Antibody Fv variants against a heavy metal-associated domain

The target is a heavy metal-associated domain-containing protein from Microbacteriaceae, possibly one domain of a longer chain. Its site spans a helix, a strand and the adjoining loops.

Target sequence: MTTWTGPVNGLTCNGCVTTVTETLIGLDGVDSVDVDLAPGKTSTVTAHGTRELSDAEVGASLSAVGAFSIAH

Starting Fv: VH: QVQLVQSGAEVKKPGASVKVSCKASGYTFTDYFMNWVRQAPGQGLEWMGEITPELGETYYDEKFQGRVTMTRDTSISTAYMELSRLRSDDTAVYYCARLVLQGKPKDDYWGQGTTVTVSS VL: DIQMTQSPSFLSASVGDRVTITCRASQSSSYLQAWYQQKPEKAPKRLIYKASYLDSGVPSRFSGSGSGTEFTLTISSLQPEDFATYYCQQLHSSTYTFGQGTKLEIK

The helix presents target N14, G15, V17, T18, T21 and I25, the strand V33 through D36, and the loops T12, C13, L37, P39, G40 and K41. Binder residues are marked VH or VL and numbered sequentially along each chain. All structures and binding outcomes here come from computation, not measurement. Each round is compared with the incumbent, the best design so far.

Round 1 makes VH F33L in CDR-H1, and predicted affinity increases. Phenylalanine lies against target T12, C13, N14, L37 and P39, and leucine keeps all of these except T12. The VH K104 backbone also gains a hydrogen bond to target D36. A smaller hydrophobic side chain probably fits more easily between the target loops. This variant becomes the incumbent.

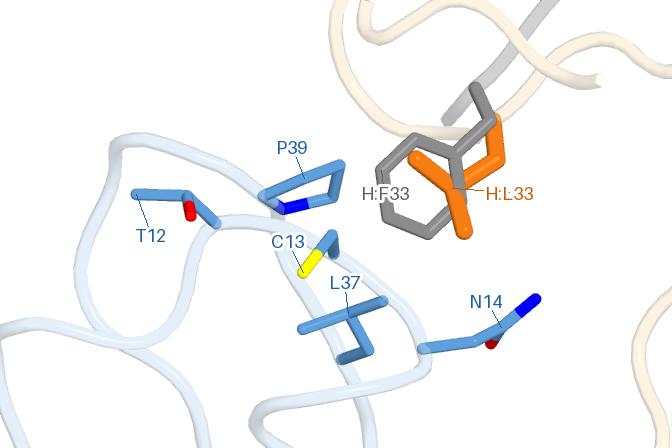
VH F33L, with the old side chain gray, the new one orange, and target T12, C13, N14, L37 and P39 blue. Only one of the repeated predictions is pictured each time, with dashes for its possible hydrogen bonds; the discussion ignores those that don't recur across predictions.

Round 2 tries VH L33W, a far poorer predicted binder. Leucine nestles against target C13, N14, L37 and P39, whereas tryptophan yields no reliable model of the complex. Its double ring may be too large for the space.

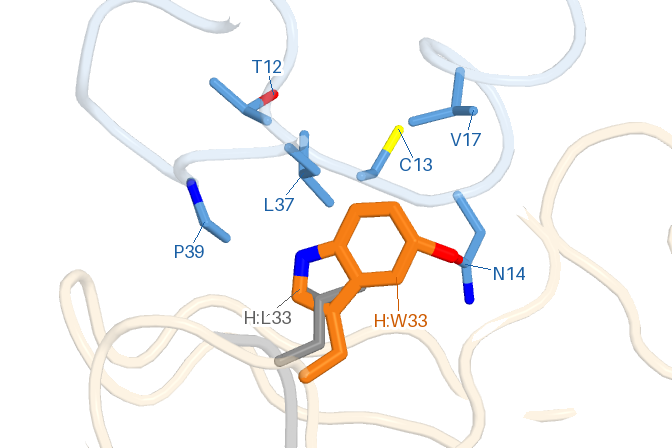
VH L33W amid target T12, C13, N14, V17, L37 and P39.

Round 3 pairs VH T30V with VL Y31Q and is predicted to impair binding. Valine lacks the hydroxyl of VH T30, and the hydrogen bond to target K41 disappears. VL Y31 rests on target I25, but glutamine finds no lasting partner. VH E54 also leaves target G40 and K41. Either change could be responsible.

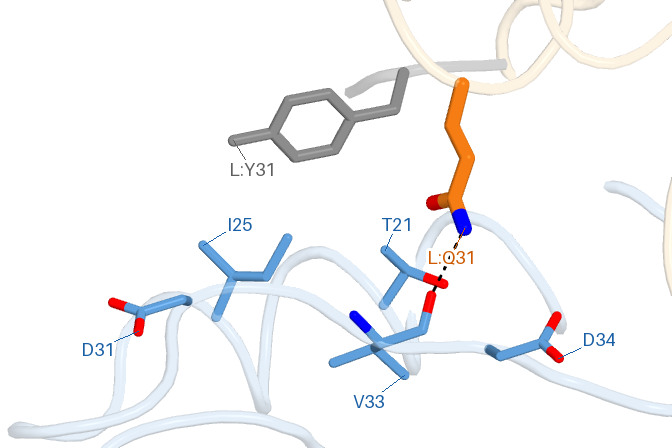
VL Y31Q near target T21, I25, V33 and D34.

In round 4, VH L99F in CDR-H3 decreases predicted affinity. Neither side chain touches the target consistently, and the only loss is VH E54 against target G40. The contacts explain little here, so the effect may be indirect.

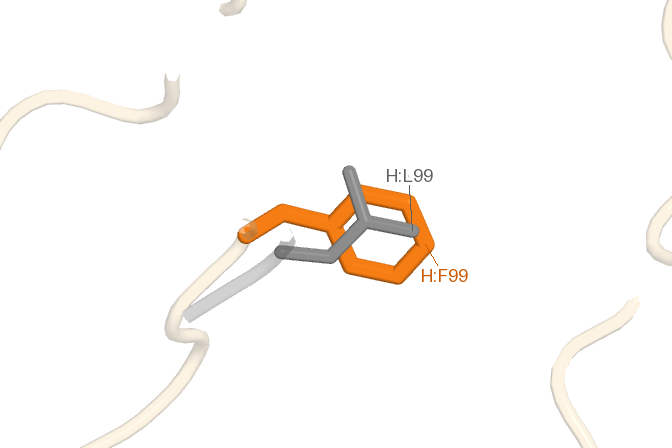
VH L99F, with no target residue near enough to draw.

Round 5 combines VH Y32T and VH L55F, giving a poorer predicted binder. VH position 32 only grazes target P39 before and after. At VH 55, phenylalanine keeps leucine's contacts with target T12 and G40 and adds P39. Meanwhile VH L33 loses target P39, VH T30 loses K41 and VH E54 loses G40. The ring may displace its neighbors, though its effect is not isolated.

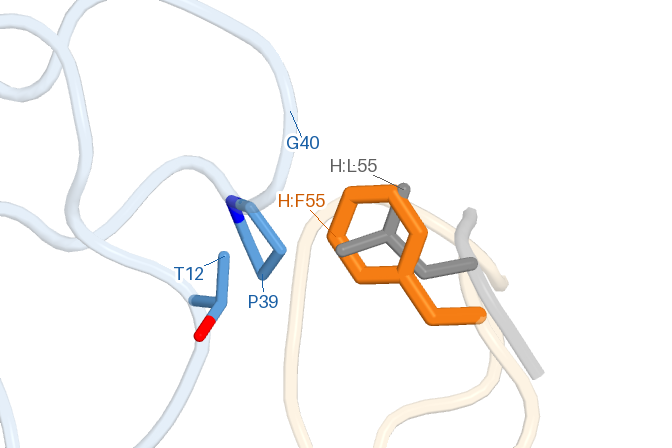
VH L55F beside target T12, P39 and G40.

Round 6 makes VH Q102N, and predicted affinity is essentially unchanged. In the incumbent, glutamine lies against target V17 and V35. The shorter asparagine keeps V17 and hydrogen-bonds to target T21 and the V35 backbone. Either amide seems to suit this spot between helix and strand, and the incumbent stays.

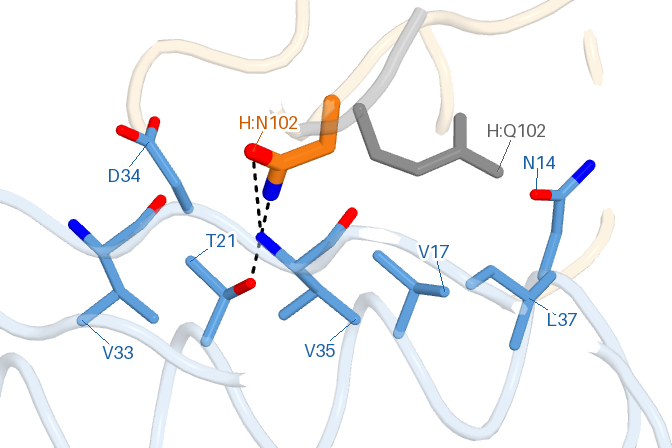
VH Q102N with target residues including V17, T21 and V35.

Round 7, VH K104T, gives a comparable predicted binder. Threonine replaces lysine's packing against target D36 with a hydrogen bond. The bond from the binder backbone to D36 survives, which may be why the side chain matters little. Lysine is retained.

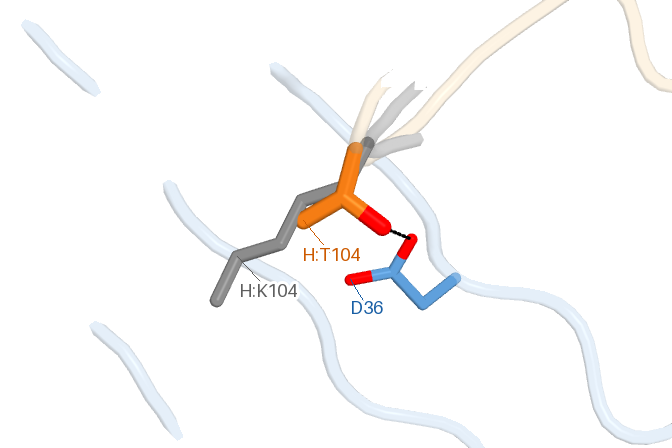
VH K104T next to target D36.

Round 8 joins VH T52D to VH K104T, and predicted affinity decreases sharply. In the incumbent, VH T52 hydrogen-bonds to the target T12 backbone and touches P39, while VH K104 meets target D36. The variant cannot be placed on the target with confidence. Since VH K104T alone is neutral, aspartate is the likely cause, perhaps because burying a charge against this loop is costly.

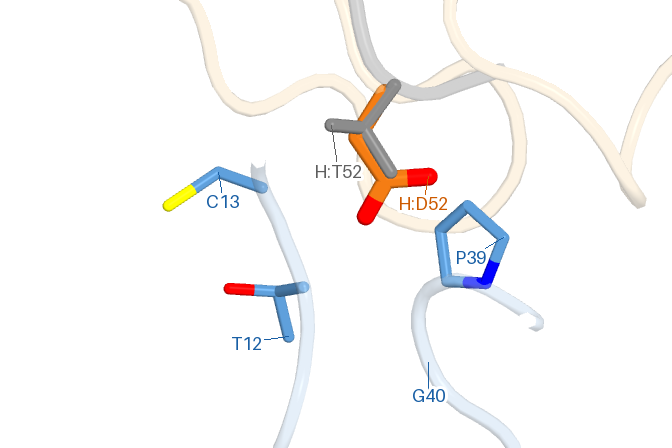
VH T52D near target T12, C13, P39 and G40.

In round 9, VH L33Y is predicted to impair binding severely. Leucine's fit against target C13, N14, L37 and P39 gives way to an uncertain binding arrangement. Leucine outranks phenylalanine, and tyrosine and tryptophan fall far behind leucine, which suggests a size limit.

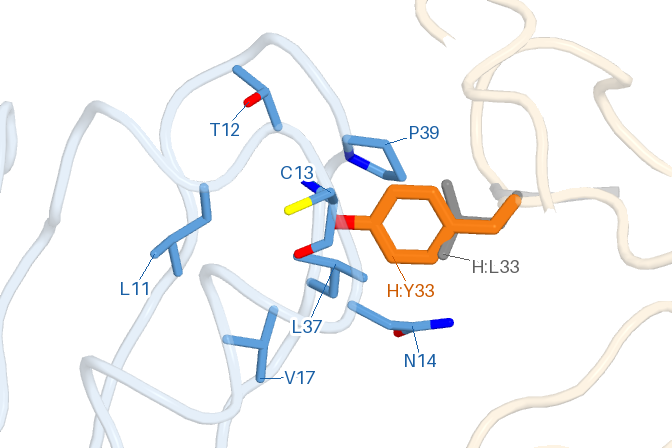
VH L33Y with target residues including C13, N14, L37 and P39.

Round 10 introduces VH D31Y, a poorer predicted binder. Aspartate's salt bridge to target K41 becomes a packing contact. VH E54 takes over the salt bridge but stops packing against target G40 and K41, and VH T30 loses its hydrogen bond. The bulky ring may unsettle this edge of the interface.

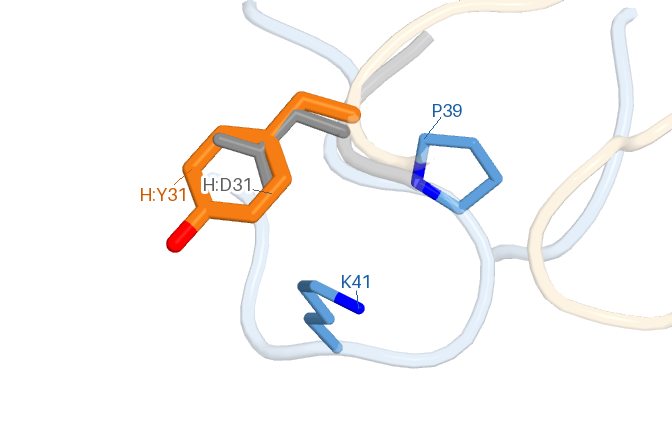
VH D31Y beside target P39 and K41.

With VL Y96F in round 11, predicted affinity holds about level. Removing the hydroxyl removes a hydrogen bond to target N14, which the ring now only brushes. That bond apparently adds little, as can happen when water is an equally good partner. The incumbent keeps tyrosine.

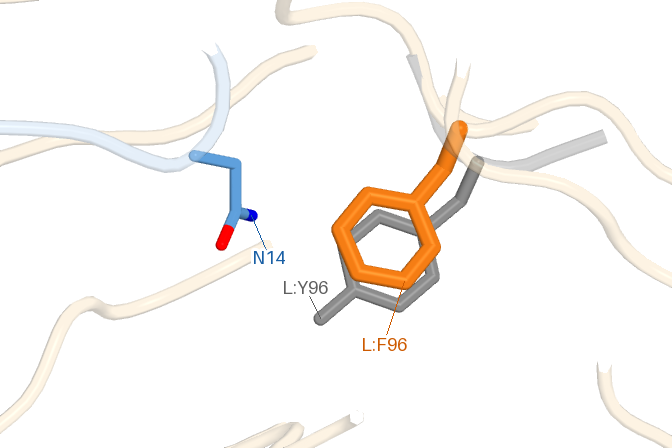
VL Y96F next to target N14.

Round 12 tries VH T52W, and predicted affinity decreases greatly. Tryptophan lies against target T12, P39 and G40 and bonds to the P39 backbone, but threonine's bond to the T12 backbone is gone. VH T30 loses target K41, and VH E54 loses G40 and K41. The added surface probably cannot offset the crowding.

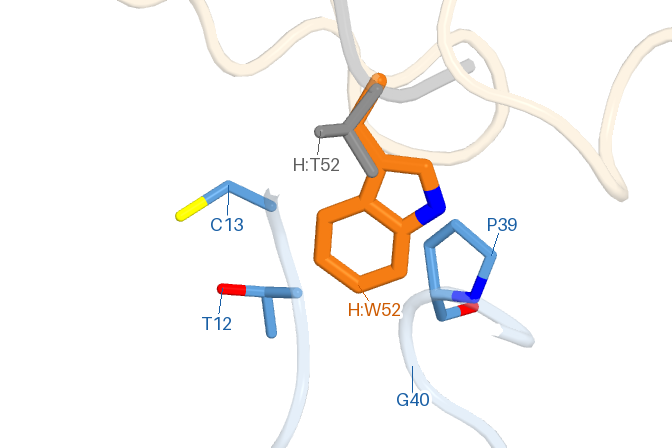
VH T52W among target T12, C13, P39 and G40.

Round 13 brings VL K50Y and VL S94M, together predicted to impair binding. At VL 50, the salt bridge to target D34 becomes a hydrogen bond with packing. At VL 94, a hydrogen bond to the target G15 backbone becomes packing against C13 and G15, and VH Y59 loses C13. Both changes give up a well-matched polar interaction, and either could carry the cost.

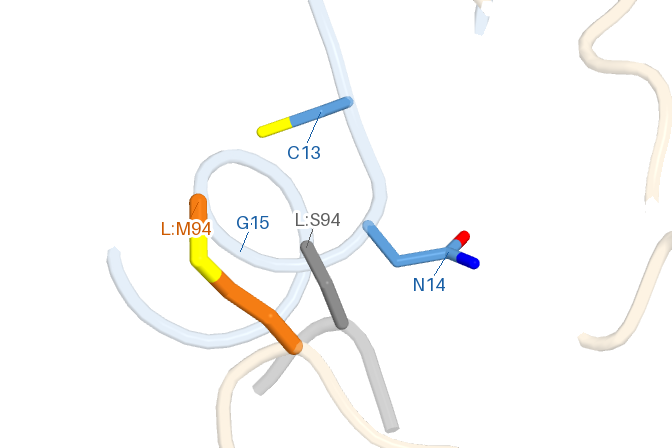
VL S94M near target C13, N14 and G15.

Round 14 combines VH D31G and VL S93G, producing a better predicted binder. VH 31 gives up its salt bridge to target K41 and just skims L37 and P39. VL 93 goes from a backbone hydrogen bond with target T18 to glancing contact with the helix. VH K106 gains a salt bridge to target D36, while VH T30, T52 and E54 lose contact with target K41, P39 and G40, respectively. These contacts do not readily explain the gain, although glycine may let the binder loops relax. Both changes enter the incumbent, with neither credited separately.

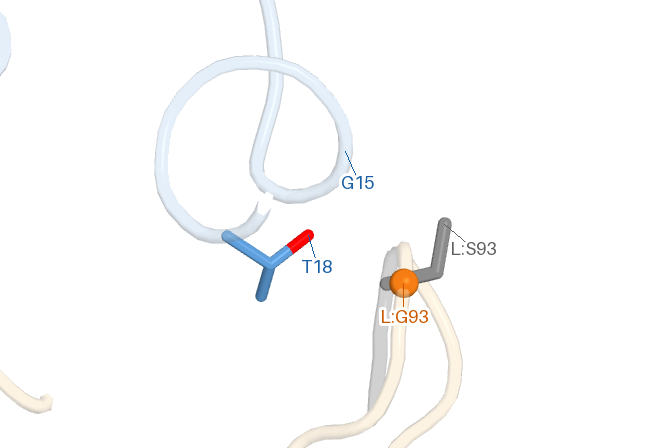
VL S93G beside target G15 and T18.

In round 15, VL L32F in CDR-L1 is predicted to improve binding. Leucine reaches only target T18, whereas phenylalanine covers V17, T18 and T21. Their methyl groups offer a ring a fairly nonpolar helix face, which plausibly outweighs the loss of the VH K106 salt bridge to target D36. The change is carried forward.

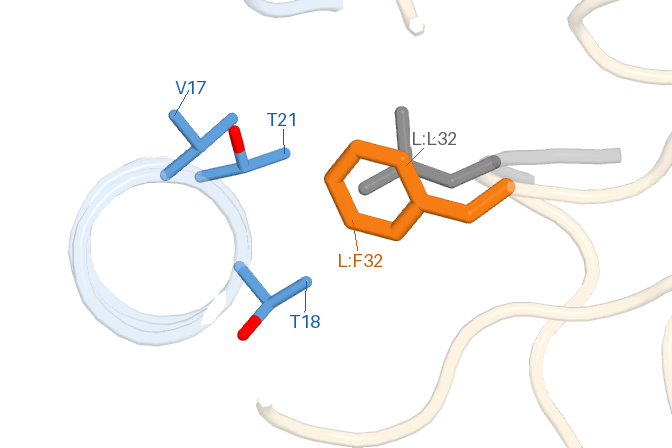
VL L32F with target V17, T18 and T21.

Round 16 makes VH L55Y and VL F32G, and predicted affinity decreases. Tyrosine keeps leucine's contact with target T12, reaches G40 and bonds to its backbone. Glycine, however, leaves target V17, T18 and T21 without the ring. Among other shifts, VL Y31 loses target I25 and VH E50 loses its bond to the target N14 backbone. Lost helix packing is a plausible cause, but tyrosine is not tested alone.

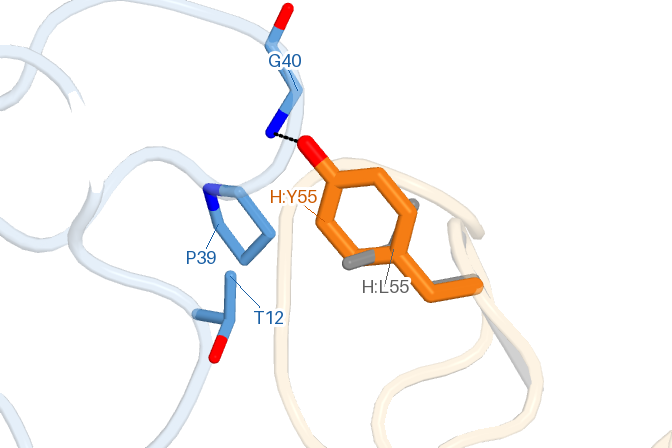
VH L55Y near target T12, P39 and G40.

Round 17 pairs VH T52N with VL F32L and yields a poorer predicted binder. Asparagine preserves threonine's bond to the target T12 backbone, while leucine retreats from the helix to a faint contact with target T18. Reversing round 15 could account for the decline, so asparagine's own effect remains open.

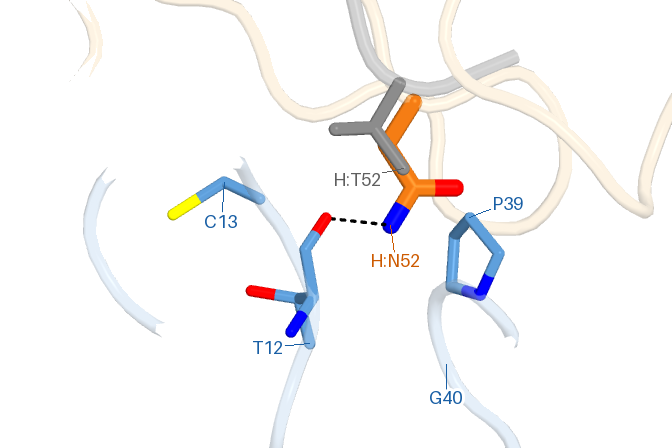
VH T52N beside target T12, C13, P39 and G40.

The best design overall is the incumbent from round 15, carrying VH D31G, VH F33L, VL L32F and VL S93G. It is a far better predicted binder than the start, and its interface is modelled with confidence.

Final Fv: VH: QVQLVQSGAEVKKPGASVKVSCKASGYTFTGYLMNWVRQAPGQGLEWMGEITPELGETYYDEKFQGRVTMTRDTSISTAYMELSRLRSDDTAVYYCARLVLQGKPKDDYWGQGTTVTVSS VL: DIQMTQSPSFLSASVGDRVTITCRASQSSSYFQAWYQQKPEKAPKRLIYKASYLDSGVPSRFSGSGSGTEFTLTISSLQPEDFATYYCQQLHGSTYTFGQGTKLEIK

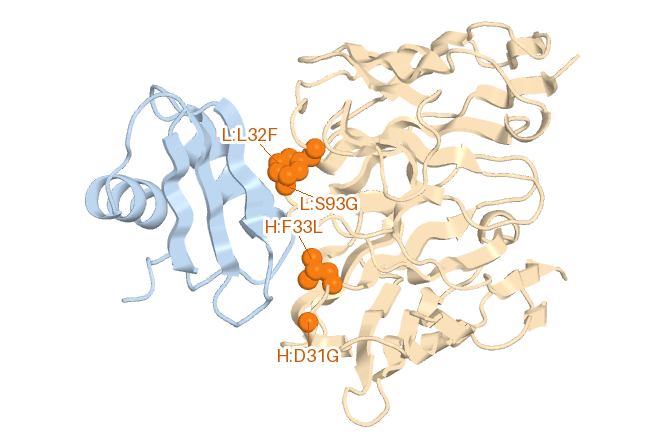
The final complex, with the target pale blue, the binder pale orange and side chains that differ from the start as orange spheres.

For this target, the predictions favor hydrophobic side chains sized to their sites: leucine at VH 33 against target C13, N14, L37 and P39, and phenylalanine at VL 32 across target V17, T18 and T21. They favor a small, neutral hydrogen-bonding residue at VH 52 and, as a pair, glycines at VH 31 and VL 93. The best model also keeps polar links from VH E50 to target N14, VH Q102 to target T21, VL K50 to target D34 and VL S94 to target G15. VH 102, VH 104 and VL 96 tolerate the changes tried.

The predictions disfavor aromatic rings at VH 33, tryptophan or a negative charge at VH 52, the rings tried at VH 31 and VH 99, and smaller side chains at VL 32. Extra contact with the target loop at P39 and G40 accompanies no predicted gain, whereas broader coverage of the helix does.